Biochemist: Our target is a HIT domain-containing protein from Streptomyces, possibly just one domain of it. The family is named for a histidine triad motif, and many members act on nucleotides. The binder is a nanobody, and numbers simply count along each chain.
Target sequence: MCANDYTSDDIGWGILLRRGEAANAYLWRQGQVRGYCVLIHRGAPHVAEPTDLPEADAAAYWRDTLALGRALTAFYEPVKMNYSTLGNVVPHLHSHVCPRYAGESDPAPGGPLPWEVLGGGRQDEAQLLADASALRVLLGDA
Starting nanobody: QVQLVESGGGLVQAGGSLRLSCAASGSIGRVKNRGWYRQAPGKQRELVAAIVRKIKAVYADSVKGRFTLSRDNAKNTVYLQMNSLKPEDTAVYYCNVTGRNSYWGQGTQVTVSS

The two are predicted to dock like this:
């Protein structure tokens, strides 16, 4: 189900940034928030909840989350990072990791990003590839 | 608006050196990360080196140990010292200022002959 592309380098909705300890990190191609990323657990066959992970795997997933968050913080310099592990639509374990920016560029000041933000508009492909190149270096230069 | 002016590109034999400069003018705003990217024909633009979080330079693996990024804050200029150049370093080099938005220079050609 939701596991079909998380081991792939070439997926339509995202650009692979890192194959981490427990999860793959992707830069989202669409939407209205620059730097929006999705971290997808590689568990096979399927892991729905973070509480289903053995402690070592849960720690690895959290380390992958933090590595991504640090790279996004360093590169985009947001005012805040958001980390959301949901699953109401896609049950496989994944987390949304995204920067929040000051001022009029924040589509939901004071609250979580609305779901509609993920599907609106396309970001410039050349800029996304340049961002991905930089983020890959930051994630590899730990 | 931010304007970026690159200089220092050219033709050099393998093993040689070049120093690129990128002067920034206009309103920088909240822009904090300065860097260099490169693009060879038919390839994707890739990061070469950047200053992140005001103090740390990061480098692509292919250039570590050969390239050094530095800055002169009084002149609002960053420099890329490129030593031990190889033919695979041939590309258009673009300086960049990024954050919420990105700004790019027009590019400077670096050609390394074997």
């Amino acid at each position: 189900m939701c596991a079909n592309d998380y081991t792939s380098d070439d997926i339509g909705w995202g650009i692979l940034l890192r194959r981490g300890e427990a999860a793959n990190a992707y830069l989202w191609r669409q939407g209205q928030v620059r730097g929006y990323c999705v971290l997808i657990h590689r568990g096979a066959p399927h892991v729905a909840e973070p509480t289903d992970l053995p402690e070592a795997d849960a720690a690895a997933y959290w380390r992958d989350t933090l590595a991504l968050g640090r790279a996004l913080t360093a590169f985009y310099e947001p005012v805040k990072m958001n980390y959301s592990t949901l699953g109401n639509v896609v049950p496989h374990l994944h987390s949304h990791v995204c920067p929040r920016y000051a001022g009029e560029s924040d589509p939901a000041p004071g609250g979580p990003l609305p779901w509609e933000v993920l599907g609106g508009g396309r970001q410039d492909e050349a800029q996304l590839l340049a961002d991905a190149s930089a983020l890959r270096v930051l994630l590899g230069d730990a | 608006q931010v304007q970026l002016v690159e200089s220092g590109g050219g033709l050099v034999q393998a093993g040689g050196s070049l120093r690129l400069s990128c002067a920034a003018s206009g309103s920088i705003g909240r822009v904090k990360n300065r860097g260099w990217y490169r693009q060879a024909p038919g390839k994707q633009r890739e990061l070469v080196a950047a200053i992140v979080r005001k103090i740390k330079a990061v480098y692509a693996d292919s250039v570590k140990g050969r390239f050094t990024l530095s800055r002169d804050n009084a002149k609002n200029t960053v420099y890329l010292q490129m030593n031990s150049l190889k033919p695979e370093d041939t590309a258009v080099y673009y300086c960049n200022v990024t954050g919420r938005n990105s700004y790019w220079g027009q590019g400077t050609q670096v050609t390394v002959s074997s």
Where does the nanobody sit?

Structural biologist: On two helical stretches and the loops beside them. The target's A130, A134, V137 and L138 form a greasy strip, met by the binder's Y37, L47, V52 and V58. Nearby, the target's A74, F75 and Y76 lie close to CDR1 and CDR3. Charge surrounds this: R34 is positive, while E77 and D141 are negative. Bear in mind that poses and outcomes alike are a structure prediction model's reading of the interface; nothing here is a lab result.

Biochemist: Start with CDR1, where N33's side chain hydrogen-bonds to the backbone of the target's A74 and F75. Does the N33P substitution tend to improve or spoil binding?

Structural biologist: It is predicted to spoil it, so the starting nanobody remains the working design. P33 has no steady contact with the target. Proline's side chain cannot hydrogen-bond, which probably explains the loss of N33's two bonds. T98 in CDR3 also loses its hydrogen bond to the target's R34, although the binder's own R34 gains a salt bridge with E77.

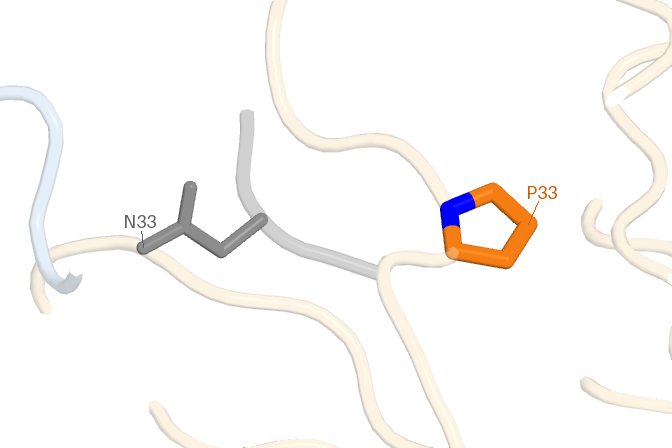
Close-up of N33P, with the old binder laid onto the new pose, the old side chain in gray and the new one in orange; the target is blue, but none of its residues is close enough to be drawn. Dashes in these pictures mark polar contacts in a single prediction; only those that persist from model to model count as bonds in the text.

Biochemist: What's the effect of K54D, in CDR2, on binding?

Structural biologist: Neutral, by prediction, and the working design stays put. Neither K54 nor D54 holds a steady contact with the target, so even a reversal of charge seems to matter little here. A few contacts appear elsewhere, such as V52 against the target's A74, without a clear change in the outcome.

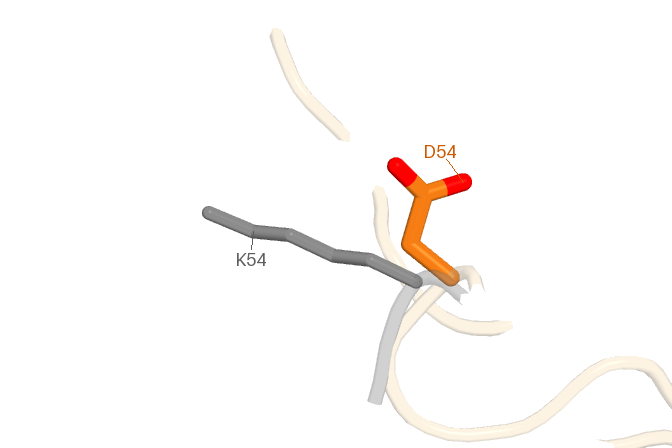
Close-up of K54D, with no target residue close enough to be drawn.

Biochemist: Next, a triple mutant: K32I and N33Y in CDR1, with G99Y in CDR3. Is it better, worse, or the same as the working design?

Structural biologist: Far worse, according to the model, so it is set aside. In the working design K32 forms a salt bridge with the target's E77, N33 bonds to the A74 and F75 backbone, and G99 uses its own backbone to bond to R34. The mutant gets no reliable placement, so its new contacts can't be read. Isoleucine has no charge to offer E77, which may contribute, but the three changes can't be separated.

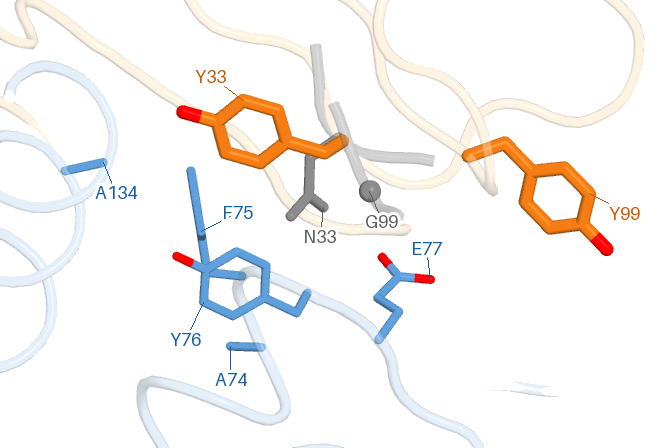
Close-up of N33Y and G99Y, with the variant laid onto the earlier design's pose, near the target's A74, F75, Y76, E77 and A134.

Biochemist: Take G99 by itself, then. Would G99E hurt how this binder sticks to the target?

Structural biologist: Yes, it's predicted to hurt, and the working design is unchanged. The backbone hydrogen bond from position 99 to the target's R34 disappears, and E99 finds no steady contact of its own. T98's bond to R34 goes too. K32 picks up hydrogen bonds to the backbone of Y76 and E77, but they don't rescue the prediction. Glycine has no side chain to accommodate, so the bulk of glutamate is a plausible culprit.

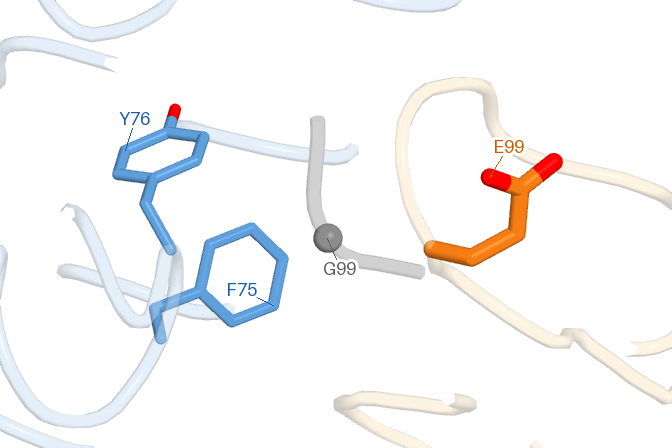
Close-up of G99E beside the target's F75 and Y76.

Biochemist: Now R30L and N33R in CDR1, together with S102D in CDR3. Is that mutant going to bind the target worse?

Structural biologist: Yes, worse, the model says, and it is not kept. R30 had no steady contact, and neither does L30. R33 keeps a hydrogen bond to the F75 backbone and lies against F75, but the bond to A74 is gone. S102 gives up its hydrogen bond to the target's Q127; D102 instead pairs with R34, yet sits near the target's D131. That like charge may offset the new salt bridge, though no single substitution can be blamed.

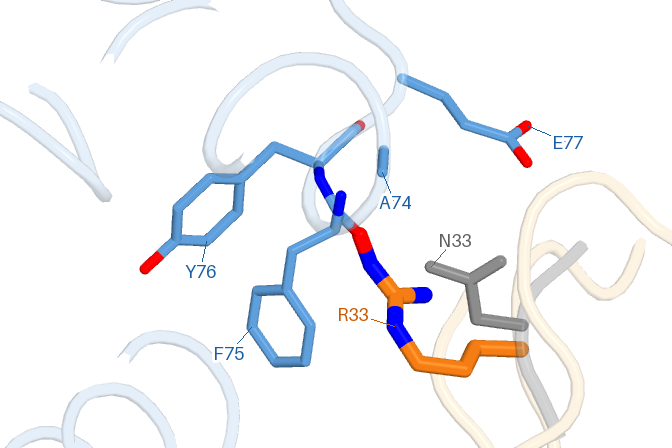
Close-up of N33R near the target's A74, F75, Y76 and E77.

Biochemist: Another triple: N33T in CDR1, K56R in CDR2 and T98L in CDR3. Does it tend to improve or spoil binding?

Structural biologist: It seems to do neither, on the model's view, so the working design stands. T33 keeps the hydrogen bond to the F75 backbone but not the one to A74. R56 has only a marginal contact with D141, where K56 had a salt bridge. L98 trades T98's hydrogen bond to R34 for contact with F75 and Y76. Greasy contact may be compensating for lost polar ones, but the trio doesn't show which change does what.

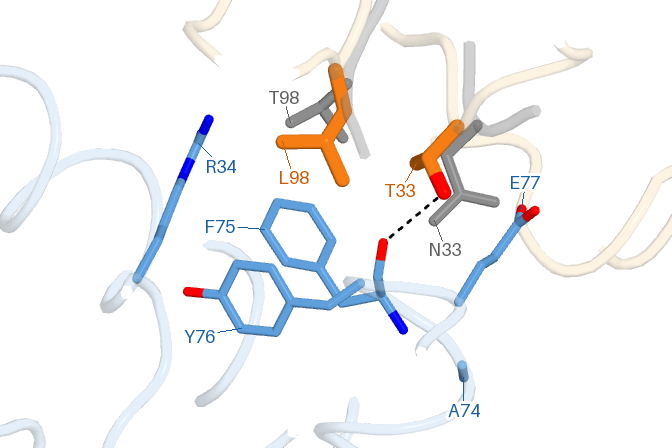
Close-up of N33T and T98L near the target's R34, A74, F75, Y76 and E77.

Biochemist: What's the effect of R53K and V58E in CDR2, combined with G99Y in CDR3?

Structural biologist: Negative, and by a large predicted margin, so nothing is carried forward. R53 rests against the target's A74, V58 against V137 and L138, and G99 makes its backbone bond to R34. No trustworthy pose emerges for the mutant, leaving the replacement contacts unknown. Glutamate at 58 would bring a negative charge to a greasy patch, a likely problem, but its share of the loss can't be isolated.

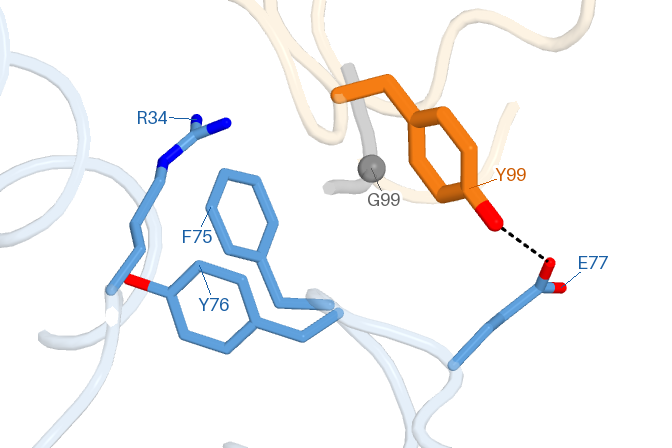
Close-up of G99Y near the target's R34, F75, Y76 and E77.

Biochemist: Consider K32Y in CDR1, Y59W at the end of CDR2 and S102Y in CDR3. Better, worse, or the same as the working design?

Structural biologist: Worse, as predicted, and the working design holds. Y32 loses the salt bridge with E77, which fits tyrosine's lack of charge. W59 makes no steady contact, and Y59 had only a slight one with V137. Y102 does lie against the target's R34 and Q127, but the whole binder shifts and N33 loses its bonds to the A74 and F75 backbone. The three effects remain tangled together.

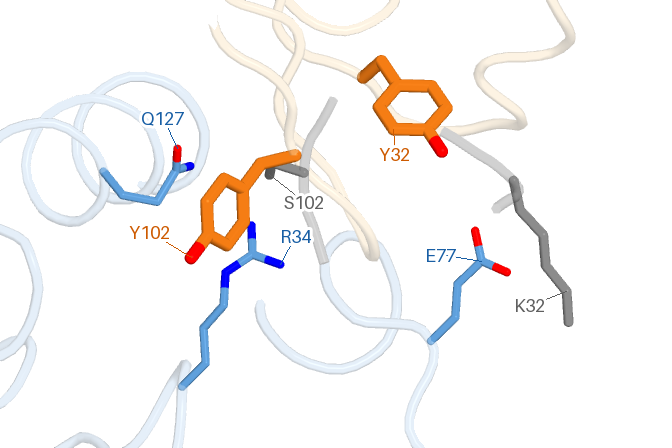
Close-up of S102Y and K32Y near the target's R34, E77 and Q127.

Biochemist: Would R30Y, N33R and G99S together hurt how this binder sticks to the target?

Structural biologist: Yes, it's predicted to hurt badly, so this mutant is dropped. R30 touched nothing steadily beforehand, whereas N33 and G99 both supplied hydrogen bonds, to the A74 and F75 backbone and to R34. The model can't settle on a pose, so there are no new contacts to interpret. Even serine, a small residue, is present at 99 in this failure, but its own effect isn't isolated.

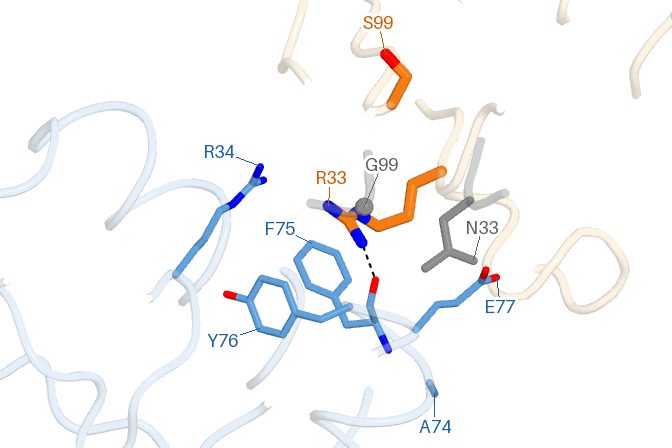
Close-up of N33R and G99S near the target's R34, A74, F75, Y76 and E77.

Biochemist: Back to a single substitution in CDR3. Is the G99D mutant going to bind the target worse?

Structural biologist: Yes, worse, in the model's estimate, and G99 stays. D99 has no steady contact, and the backbone hydrogen bond to R34 is lost. N33 also drops its bond to the A74 backbone, and V52 leaves L138. A negative side chain near the positive R34 might sound attractive, but no salt bridge forms. As with G99E, adding a charged side chain seems to disturb this spot.

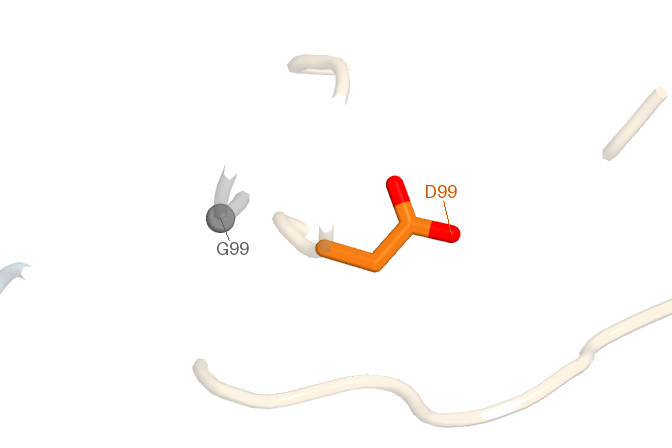
Close-up of G99D, with the old binder laid onto the new pose and no target residue close enough to be drawn.

Biochemist: In CDR2, K56 forms a salt bridge with the target's D141. Does K56N tend to improve or spoil binding?

Structural biologist: Neither, the prediction suggests, and K56 remains in the working design. N56 is uncharged, so the salt bridge is gone, and no steady contact replaces it. Nearby, V52 gains contact with A74 while R53 loses it. The salt bridge at 56 therefore looks dispensable, perhaps because it contributes little in this setting.

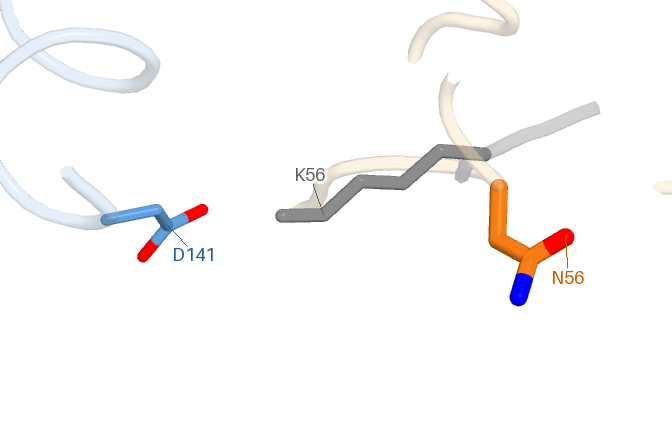
Close-up of K56N near the target's D141.

Biochemist: T98, in CDR3, hydrogen-bonds to R34 and lies against F75. What's the effect of T98F alone?

Structural biologist: Positive, with a large predicted gain, so T98F becomes part of the working design. F98 gives up the hydrogen bond to R34 but keeps its contact with F75. An aromatic, greasy side chain suits the phenylalanine it faces, which is the likeliest reason. Y37 also gains a hydrogen bond to the A130 backbone, and the backbones of R100 and Y76 now bond to each other.

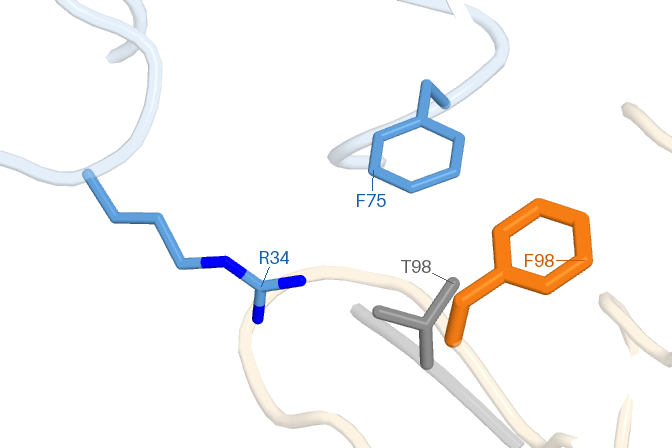
Close-up of T98F near the target's R34 and F75.

Biochemist: With F98 in place, N33 bonds to the A74 backbone and touches E77. Is N33P now better, worse, or the same as the working design?

Structural biologist: About the same, by prediction, so N33 is retained. P33 again makes no steady contact, but other contacts appear: the binder's R34 forms a salt bridge with E77, F98 reaches A74, and G99 and F75 bond backbone to backbone. These may make up for the lost hydrogen bond. The same substitution looked worse before F98, so its effect appears to depend on its surroundings.

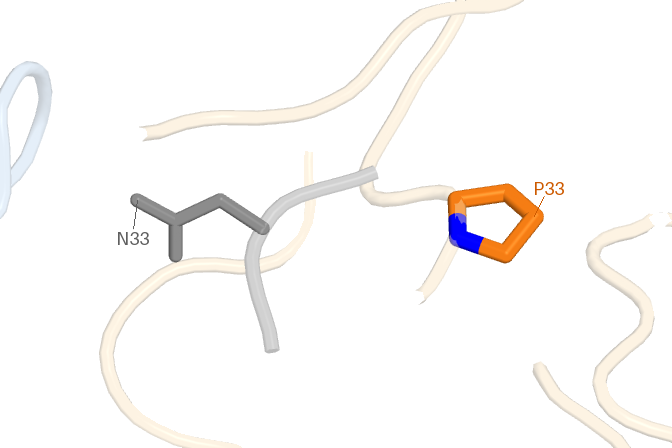
Close-up of N33P, with the old binder laid onto the new pose and no target residue close enough to be drawn.

Biochemist: Would N33P, combined with V52L and V58A in CDR2, hurt how this binder sticks to the target?

Structural biologist: Yes, the model expects it to hurt, and the working design is unchanged. L52 keeps V52's contacts with A74 and L138. A58, however, has only a weak hold on V137 and L138, where V58 sat firmly. Alanine's smaller greasy surface is a reasonable suspect, particularly as N33P alone looked neutral, but V52L and V58A aren't separated here.

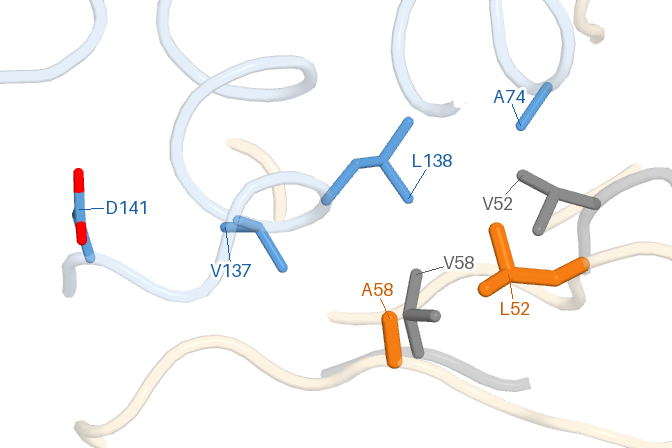
Close-up of V58A and V52L near the target's A74, V137, L138 and D141.

Biochemist: Then N33D in CDR1, V52T in CDR2 and R100D in CDR3. Is that mutant going to bind the target worse?

Structural biologist: Yes, much worse, the model predicts, and none of it is kept. In the working design V52 touches A74 and L138, while R100 lies against Y101 and uses its backbone to bond with R34 and Y76. The mutant has no dependable pose, so what replaces those contacts is unknown. Two new acids and a more polar residue at 52 change the chemistry considerably, but the cause can't be assigned.

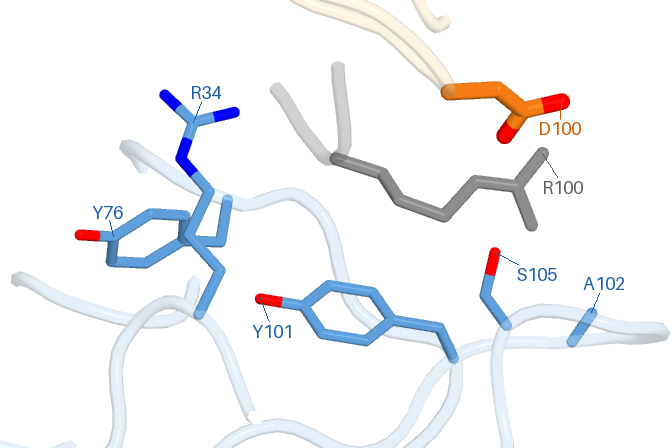
Close-up of R100D, with the variant laid onto the earlier design's pose, near the target's R34, Y76, Y101, A102 and S105.

Biochemist: V31N and N33P in CDR1, with V52L in CDR2: does this combination tend to improve or spoil binding?

Structural biologist: It is predicted to improve it, so all three substitutions join F98 in the working design. N31, like V31, has no steady contact. P33 touches E77, and L52 stays against L138 but leaves A74. K32 and R53 both form salt bridges with E77, and V58 adds contact with D141. Those opposite charges may well help, but the gain belongs to the combination.

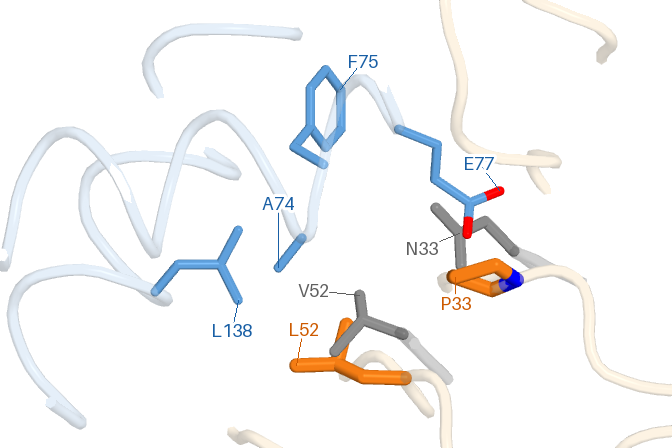
Close-up of N33P and V52L near the target's A74, F75, E77 and L138.

Biochemist: So which design finishes on top?

Structural biologist: That last mutant, carrying V31N, N33P, V52L and T98F, with predicted binding far better than the starting nanobody's.
Final nanobody: QVQLVESGGGLVQAGGSLRLSCAASGSIGRNKPRGWYRQAPGKQRELVAAILRKIKAVYADSVKGRFTLSRDNAKNTVYLQMNSLKPEDTAVYYCNVFGRNSYWGQGTQVTVSS

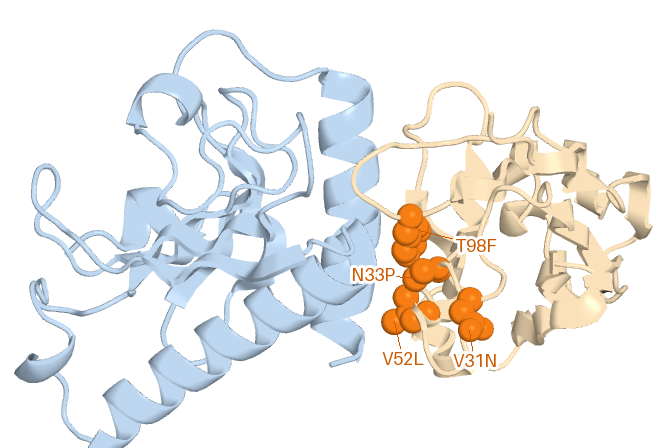
The whole final complex, with the target in pale blue, the binder in pale orange and the side chains that differ from the start as orange spheres.

Biochemist: What, then, does this target want from a binder?

Structural biologist: The predictions most clearly favor an aromatic side chain at 98, facing the target's F75. They also favor glycine at 99, where its backbone bonds to R34: aspartate and glutamate each look worse alone, and the mutants with tyrosine or serine there fall too.

Greasy residues suit the helix strip. Valine at 58 seems worth keeping, since the mutants with alanine or glutamate there lose ground, though always in company. Position 52 accepts valine or leucine, but leucine appears in both a better and a worse combination. Y37, L47 and W104 are never varied, so their value is inferred from contacts alone.

For E77, a positive residue at 32 is favored, and R53 can help; both replacements at 32 accompany losses. Position 33 depends on context: proline is tolerated once F98 is present, while the mutants with arginine there do poorly. Serine at 102 and arginine at 100 look safest, though their replacements were tested only in groups.

Positions 54 and 56 seem forgiving. What the predictions advise against is adding side chains at 99, placing acids along the CDR3 contact in the hope of pairing with R34, or shrinking or charging the greasy contact at 58.